# Fitting a nanobody to a helix and loop on an NlpC/P60 protein

How can a binder cover exposed aromatic rings while accommodating the charges beside them? This site, on an NlpC/P60 domain-containing protein from Flavobacteriales, poses that problem. A helix presents tyrosines next to a lysine and an aspartate, and a neighboring loop mixes hydrophobic and acidic residues. Burying nonpolar surface generally helps binding, but burying a polar group without a partner carries a cost.

The target sequence: MRLSIVITLLLSSYFSFSMMTPDSCISVNKADTFCESGLDLDSCSYLPLYKSSYDWLGVPYHYAGTSKKGVDCSGFVKAVFKEVYNIQLKGSASHIYSNCTPIDQEDLQEGDLVFFKINKSRISHIGIYLQNGFFVHASVSRGVMVNNLSEKYYKKYYYSGGRLANND

The starting binder, a 120-residue nanobody: EVQLVESGGGLVQPGGSLRLSCAASGFNFPFYAMAWFRQAPGKEREFVAESNLLGKTKYGASVVGRFTMSRDDSKNTVYLQMNSLRAEDTAVYYCAARNPFINPDEYQYWGQGTLVTVSS

In silico complex, binder last:
């Protein structure tokens, strides 16, 4: 069971075409330390993002929260962007989106933002894209966790990706 | 190809000390939680210690205070310093790695093990 899950994820990551990026992920006929056709947790991942995200895992959801005692969806993203990229994001999920370049789901790169319209009328949820469909976010029901965009719930409410125009 | 290669096992007298090493390759070591497990003959595999990717460690109750785990991300290596060894510490010791973001309670990679024998 565990091995099958790992094989499926690895095969998916090696055969994906849409996630190639101009980032520092360069391949010279190799798949061991560089990404050829997509993002891989082991080879193209920006370590500070994953360390920060790991440190936040399990922090409970709290409306308008901004700390390790409780955090909401935009508060979590703001905290990680400050810690990892030294970027101060402001406002709600919808305000942050208004400052992004929209990114199609197939073009998402690590560090892009993902936005959801859970109540259909407005952007009401936000997360940070990692790779291979995985994103980290503060879930209302479970706190800070990792989910995948292919999950029925997130696929249903997915609105757009977003990329900030500046820095790095 | 992922490899975890344990070394440093051997025969040691009760009360003695031993230091195990596990050299890792084939994956981006700093992103993984690394752990030591052990299995005595006829027993189930027992958790010994884990170092998460932040460098924080936790220990199994049977070894806390006697064993110290450390990691060196620059060498892709983890260590287990075992002090005050007892006969019940006799086991094959395994190095393991898990990706805390995908399957937080499952270890995906395992070494072949190194035998530690505590005997007078």
């Amino acid at each position: 069971m565990r091995l099958s899950i790992v094989i499926t994820l690895l095969l998916s990551s090696y055969f994906s075409f849409s996630m190639m990026t101009p980032d520092s992920c360069i391949s010279v006929n190799k798949a061991d330390t560089f990404c050829e056709s997509g993002l891989d947790l082991d080879s193209c991942s920006y370590l500070p993002l994953y360390k920060s995200s790991y440190d936040w895992l399990g922090v409970p959801y709290h409306y308008a929260g901004t700390s390790k005692k409780g955090v909401d969806c935009s508060g979590f993203v703001k905290a990680v962007f400050k810690e990892v990229y030294n970027i101060q994001l402001k406002g709600s999920a919808s305000h942050i989106y208004s400052n992004c370049t929209p990114i199609d789901q197939e073009d998402l790169q690590e560090g892009d933002l993902v936005f959801f319209k859970i109540n259909k009328s407005r952007i009401s949820h936000i997360g940070i894209y990692l790779q291979n469909g995985f994103f980290v976010h503060a879930s209302v029901s479970r706190g800070v966790m990792v989910n995948n965009l292919s999950e029925k719930y997130y696929k249903k409410y997915y609105y757009s990706g977003g990329r900030l125009a500046n820095n790095d | 190809e992922v490899q975890l290669v344990e070394s440093g096992g051997g025969l040691v007298q009760p009360g003695g000390s031993l230091r195990l090493s596990c050299a890792a390759s084939g994956f981006n070591f700093p992103f993984y939680a690394m752990a030591w497990f052990r299995q005595a003959p006829g027993k189930e595999r027992e958790f010994v210690a884990e170092s998460n990717l932040l460098g924080k460690t936790k220990y199994g109750a049977s070894v806390v205070g006697r064993f110290t785990m450390s990691r060196d991300d620059s060498k892709n290596t983890v260590y287990l310093q075992m002090n005050s060894l007892r006969a019940e510490d006799t086991a094959v010791y395994y190095c393991a790695a898990r990706n805390p973001f995908i399957n937080p309670d499952e270890y995906q990679y395992w070494g072949q093990g190194t035998l530690v024998t505590v005997s007078s």

All structures and binding effects described here come from computation, and none has been measured. Residues are numbered sequentially along each chain, without an antibody numbering scheme. The binder initially meets the site with all three of its variable loops, CDR1, CDR2 and CDR3. Each variant is made from, and compared with, the parent sequence, meaning the best design up to that point.

## 1. Position 31

The first variant changes binder phenylalanine 31 to tryptophan. In the parent sequence, this CDR1 ring rests against the target's Ser45, Tyr46, Leu47 and Tyr50.

The variant ranks worse and has no reliable bound structure. Tryptophan is also aromatic, so its larger ring may simply fit poorly where the target's loop meets the helix.

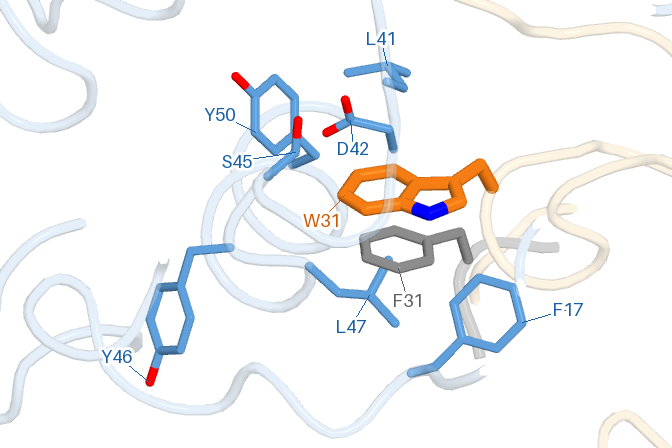
Phenylalanine 31 to tryptophan near target Ser45, Tyr46, Leu47 and Tyr50, with the old side chain gray, the new one orange and target residues blue. In every panel, a dashed line is a polar contact in that particular model; the discussion ignores those that don't recur across predictions.

## 2. Positions 32 and 53

Binder tyrosine 32 goes to proline and leucine 53 to tyrosine. Tyr32, in CDR1, makes no consistent target contact, while Leu53, in CDR2, lies against the target's Lys51 and Tyr54.

The pair is predicted to be damaging, and the binder's placement becomes uncertain. Proline could distort CDR1, or tyrosine could crowd the helix; the two effects cannot be separated.

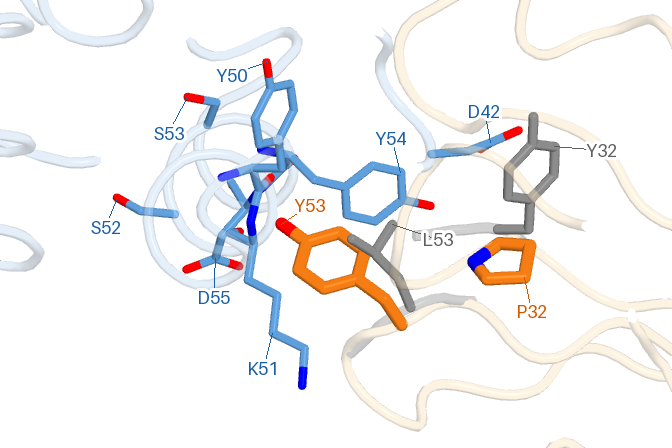
Leucine 53 to tyrosine and tyrosine 32 to proline, overlaid on the parent pose near target Asp42, Lys51 and Tyr54.

## 3. Positions 53 and 99

Binder leucine 53 to tyrosine now accompanies asparagine 99 to methionine. Leu53 contacts the target's Lys51 and Tyr54, whereas Asn99, in CDR3, only grazes target Leu41.

This variant is predicted to bind more weakly, with no dependable contacts to inspect. Tyr53 is common to this variant and the previous one, which casts suspicion on its bulk without isolating it.

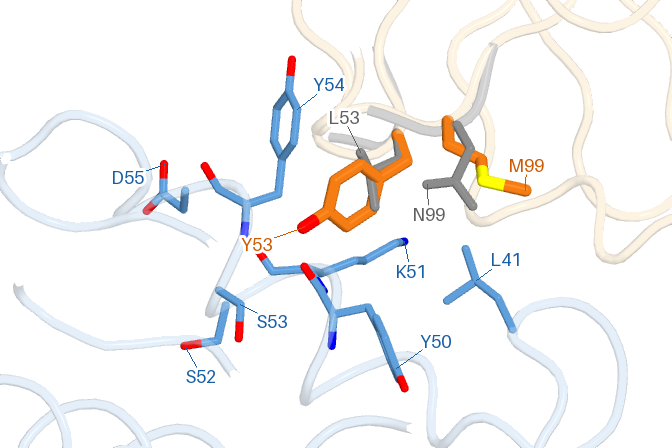
Leucine 53 to tyrosine and asparagine 99 to methionine, overlaid on the parent pose near target Leu41, Lys51 and Tyr54.

## 4. Positions 100 and 107

In the binder's CDR3, proline 100 changes to leucine and tyrosine 107 to aspartate. Pro100 sits against target Tyr54; Tyr107 has no lasting contact with the target.

The result is a predicted loss, without a well-defined complex. Proline restricts the backbone as well as offering a nonpolar ring, so replacing it may loosen CDR3. Asp107 could also contribute.

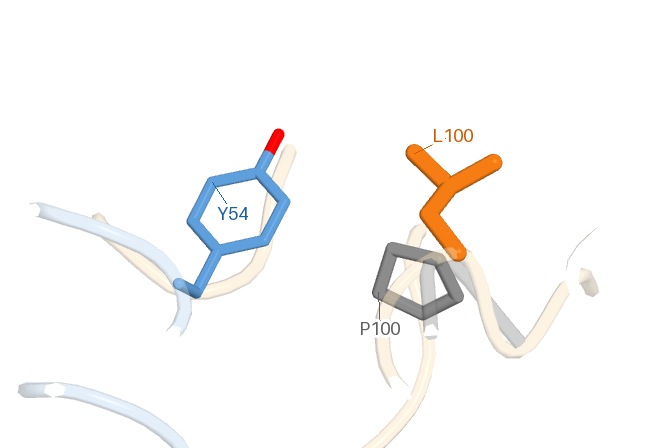
Proline 100 to leucine, overlaid on the parent pose beside target Tyr54.

## 5. Position 101

The mutation is binder phenylalanine 101 to histidine. This CDR3 ring nestles among the target's Tyr50, Ser53, Tyr54, Leu57 and Val146.

The change is computed to be unfavorable, and no trustworthy binding mode emerges. Histidine keeps a flat ring but is smaller and more polar. Its nitrogens probably lose water without finding good partners in this largely hydrophobic patch.

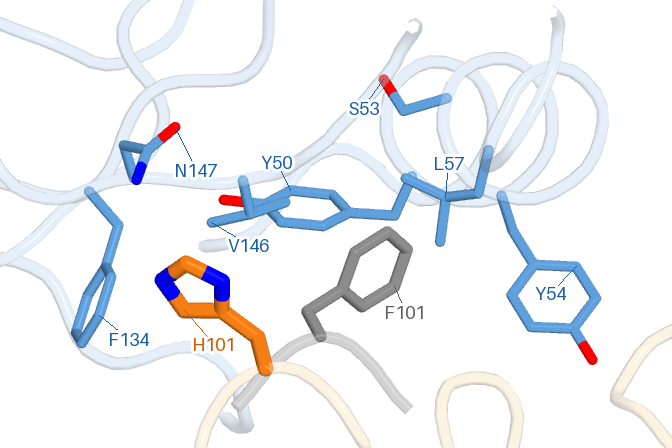
Phenylalanine 101 to histidine, overlaid on the parent pose among target Tyr50, Ser53, Tyr54, Leu57 and Val146.

## 6. Positions 54 and 107

Binder leucine 54 and tyrosine 107 both change to proline. Leu54, in CDR2, touches the target's Lys51, Tyr54 and Asp55, while Tyr107 has no steady partner there.

The variant ranks worse, with its position on the target unresolved. Each proline removes a backbone hydrogen-bond donor and limits backbone angles, which could disturb either loop.

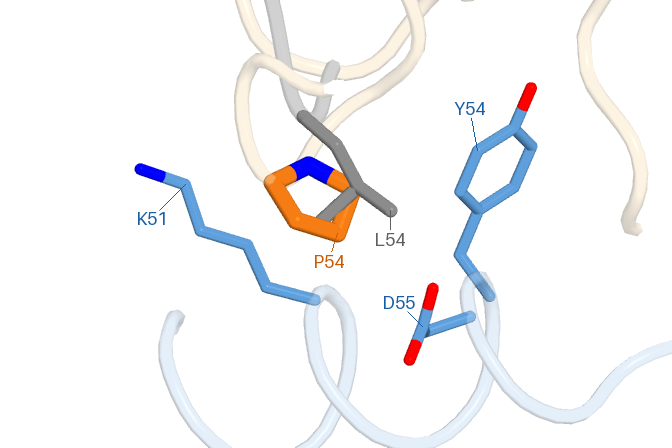
Leucine 54 to proline beside target Lys51, Tyr54 and Asp55.

## 7. Positions 52 and 107

This variant takes binder asparagine 52 to aspartate and tyrosine 107 to asparagine. Asn52, in CDR2, leans on target Tyr54, and Tyr107 makes no regular target contact.

The combination is predicted to bind more tightly and becomes the parent sequence. The binder shifts, and Asp52 adds a hydrogen bond to target Tyr54 while still resting against it. Asn107 gains no stable contact. A carboxylate is a good acceptor for a tyrosine hydroxyl, which may explain the gain, although an indirect effect of Asn107 remains possible.

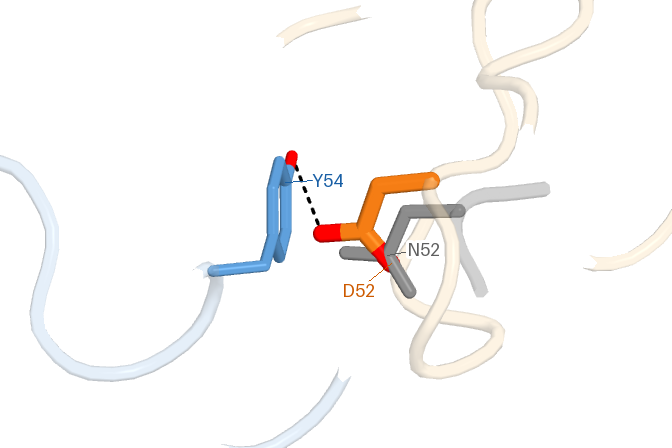
Asparagine 52 to aspartate beside target Tyr54.

## 8. Positions 32 and 101

Binder tyrosine 32 to proline is combined with phenylalanine 101 to histidine. In the new parent sequence, Tyr32 still lacks a steady contact, and Phe101 meets the target's Leu39, Tyr50, Ser53, Tyr54 and Leu57.

A large predicted loss follows, and the complex is poorly defined. This agrees with the result for His101 alone, though Pro32 may add to the damage.

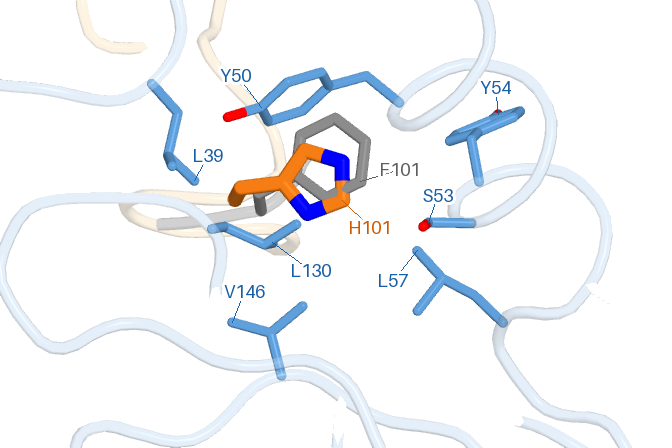
Phenylalanine 101 to histidine, overlaid on the parent pose near target Leu39, Tyr50, Tyr54 and Leu57.

## 9. Positions 54 and 102

Binder leucine 54 goes to alanine and isoleucine 102 to leucine. Leu54 covers parts of target Lys51, Tyr54 and Asp55, while Ile102, in CDR3, touches target Leu39 and Phe134.

The variant ranks far worse and cannot be placed reliably. Alanine may leave too little side chain to reach the helix, and leucine, though an isomer of isoleucine, branches differently and may fit less well. Either could be responsible.

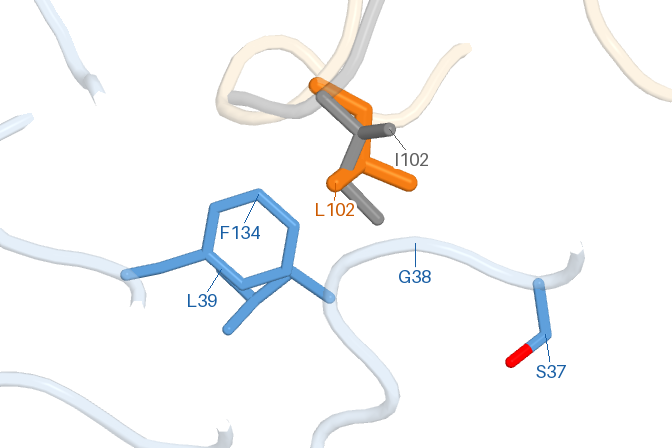
Isoleucine 102 to leucine near target Leu39 and Phe134.

## 10. Position 53

Binder leucine 53 changes to proline. In the current parent sequence, this leucine lies against target Tyr54.

The mutation is predicted to be severely damaging, leaving no credible bound arrangement. Because it stands alone, the loss belongs to this position. Proline probably both sacrifices leucine's reach and strains the CDR2 backbone.

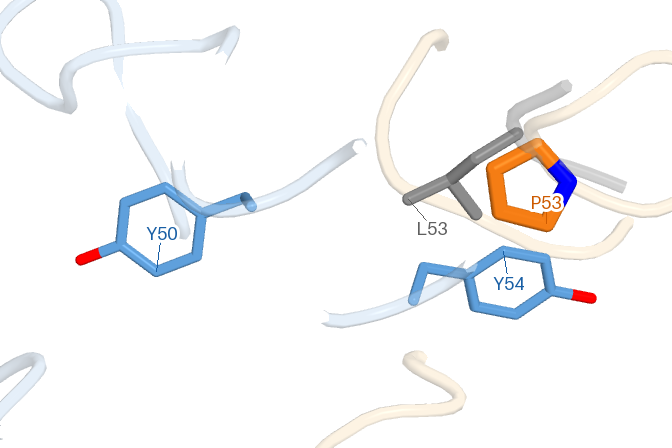
Leucine 53 to proline near target Tyr50 and Tyr54.

## 11. Positions 52 and 100

The mutations are binder aspartate 52 to leucine and proline 100 to phenylalanine. Both original residues touch target Tyr54, and Asp52 also hydrogen-bonds to it.

Binding is predicted to be much weaker, and no clear interface forms. Leucine cannot supply that hydrogen bond, and both replacements add bulk around the same ring, so crowding is plausible.

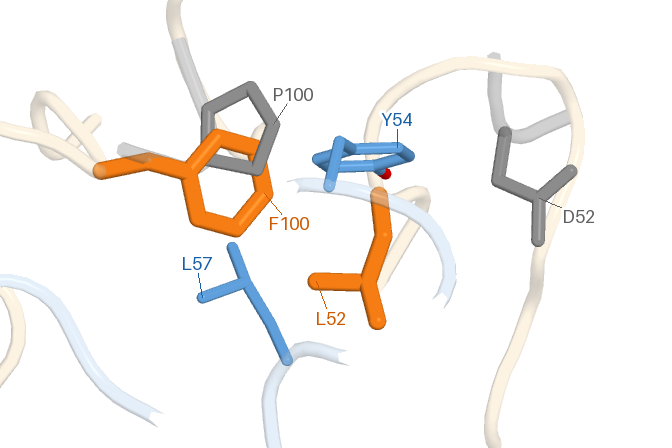
Proline 100 to phenylalanine and aspartate 52 to leucine near target Tyr54 and Leu57.

## 12. Positions 31 and 101

Binder phenylalanine 31 goes to aspartate and phenylalanine 101 to valine. Phe31 contacts target Leu47 and Tyr50; Phe101 contacts target Leu39, Tyr50, Ser53, Tyr54 and Leu57.

This is computed to be highly unfavorable, with no convincing docked structure. Target Tyr50 loses both neighboring rings. Aspartate would bring charge to a nonpolar surface and valine would fill less space, but their shares of the loss are unknown.

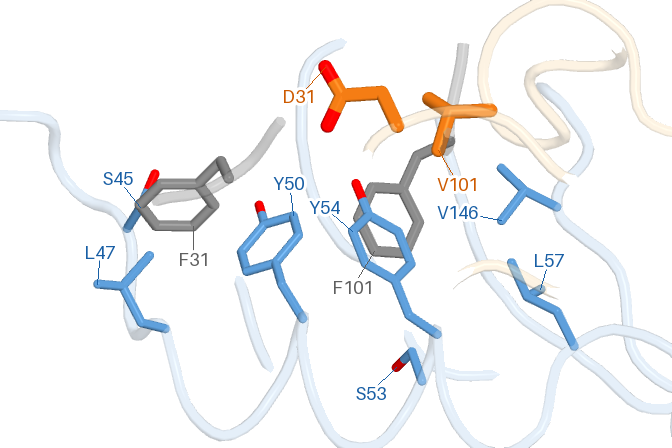
Phenylalanine 101 to valine and phenylalanine 31 to aspartate near target Leu47, Tyr50 and Tyr54.

## 13. Positions 54 and 99

Binder leucine 54 changes to phenylalanine and asparagine 99 to methionine. Leu54 rests on target Lys51, Tyr54 and Asp55, and Asn99 now just brushes target Leu39.

The variant ranks far below the parent sequence, and its contacts cannot be assigned. A large nonpolar ring may suit the charged neighbors poorly. However, Met99 also appeared in variant 3 and is equally suspect.

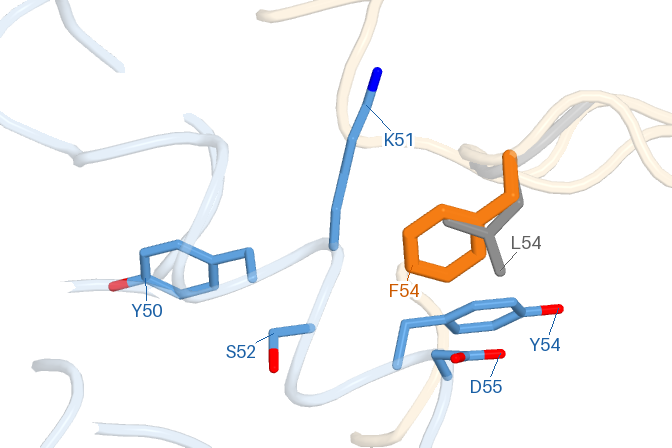
Leucine 54 to phenylalanine, overlaid on the parent pose near target Lys51, Tyr54 and Asp55.

## 14. Positions 28 and 54

Binder asparagine 28 goes to arginine and leucine 54 to asparagine. Asn28, in CDR1, makes only glancing contact with target Leu41 and Asp42, while Leu54 lies against target Lys51, Tyr54 and Asp55.

The pair gives a predicted gain and is carried into the parent sequence. Arg28 hydrogen-bonds to the backbone of target Phe34, Glu36 and Ser43, and also to Ser45, while lying along Phe34, Cys35 and Leu41. Asn54 stays against target Lys51 and hydrogen-bonds to its backbone and to Asp55. Arginine's reach and multiple donors seem suited to the loop, and asparagine can satisfy polar groups that leucine, proline, alanine and phenylalanine side chains cannot. Neither mutation is tested alone.

The binder also shifts: its Phe31 gains target Phe34, and its Leu53 gains target Tyr50. In exchange, binder Phe101 leaves target Leu39, and binder Asp52 loses its hydrogen bond to Tyr54 and approaches the like-charged target Asp55.

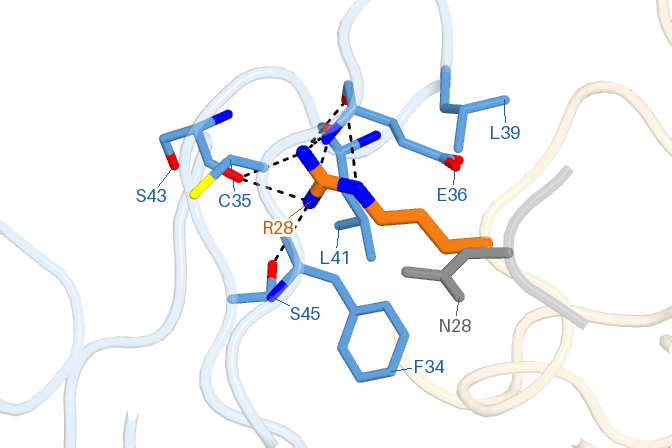
Asparagine 28 to arginine among target Phe34, Cys35, Glu36, Leu41, Ser43 and Ser45.

## 15. Positions 27 and 99

Binder phenylalanine 27 changes to proline and asparagine 99 to arginine. Phe27, in CDR1, has no persistent target contact, and Asn99 skims target Asp40 and Leu41.

The variant is predicted to bind far more weakly and has no dependable pose. The parent's contacts do not explain this. Proline might misalign the adjacent Arg28, or position 99 may lack room for a long side chain, even with an acidic partner nearby.

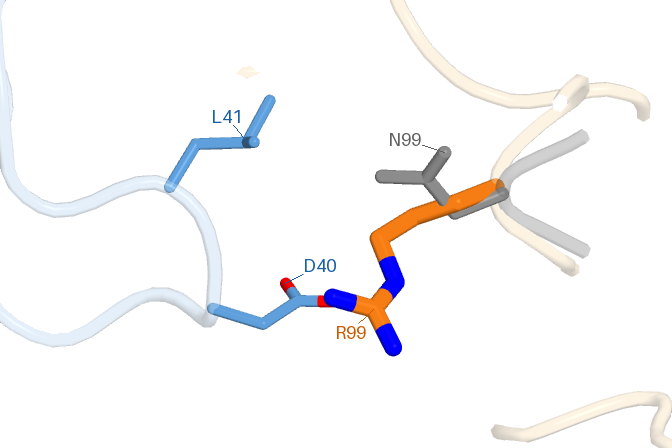
Asparagine 99 to arginine, overlaid on the parent pose near target Asp40 and Leu41.

## 16. Position 33

The mutation is binder alanine 33 to valine. This small CDR1 residue makes no sustained contact with the target.

The change is predicted to be advantageous and is retained. Val33 reaches target Tyr54, and binder Leu53 regains contact with target Lys51. The extra methyl groups probably fill spare space beside the tyrosine ring.

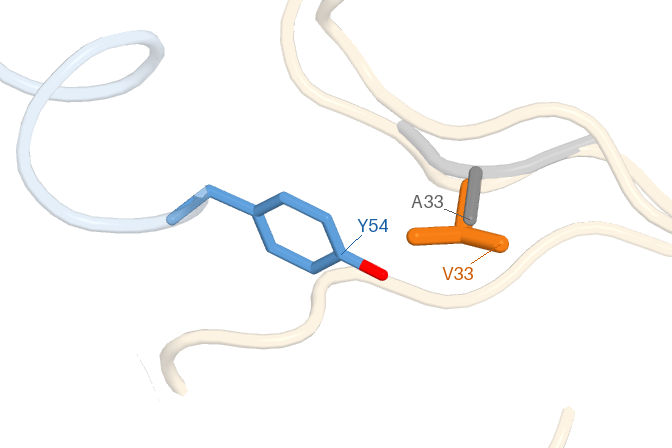
Alanine 33 to valine beside target Tyr54.

## What the site asks of a binder

Variant 16 is the best design overall and ranks far better than the start, with a confidently predicted interface. It carries Arg28, Val33, Asp52, Asn54 and Asn107.

The final sequence: EVQLVESGGGLVQPGGSLRLSCAASGFRFPFYVMAWFRQAPGKEREFVAESDLNGKTKYGASVVGRFTMSRDDSKNTVYLQMNSLRAEDTAVYYCAARNPFINPDENQYWGQGTLVTVSS

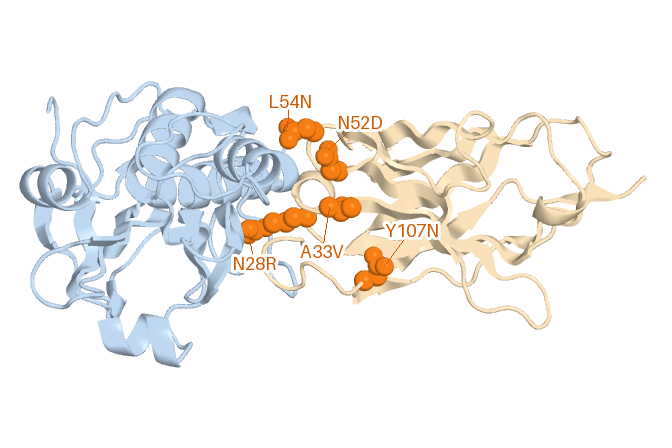
The final complex, with the target pale blue, the binder pale orange and side chains that differ from the start as orange spheres.

The predictions favor a closely fitted nonpolar center. Binder Phe31 and Phe101 both meet target Tyr50, with Phe101 extending to Leu130 and Val146. Binder Val33, Asp52, Leu53, Pro100 and Phe101 surround target Tyr54, and binder Ile102 touches target Phe134. Single mutations support phenylalanine at 31 and 101, leucine at 53 and valine at 33.

Around that center, the predictions favor polar side chains with partners, though the evidence comes from paired mutations. Binder Arg28 bonds to the target loop's backbone, and Asn54 to the backbone of target Lys51. The hydrogen bonds from binder Asp52 to target Tyr54 and from Asn54 to target Asp55 do not persist in the final model. There, target Asp55 forms a salt bridge with binder Lys56, and target Asp40 hydrogen-bonds to binder Tyr32 and Gln108.

The predictions argue against a larger ring at binder position 31, a polar ring at 101 and proline at 53. Less directly, they discourage other new prolines in the loops and added bulk at 53, 99 or 100. They favor keeping the central fit, filling spare space modestly and supplying hydrogen bonds at the rim.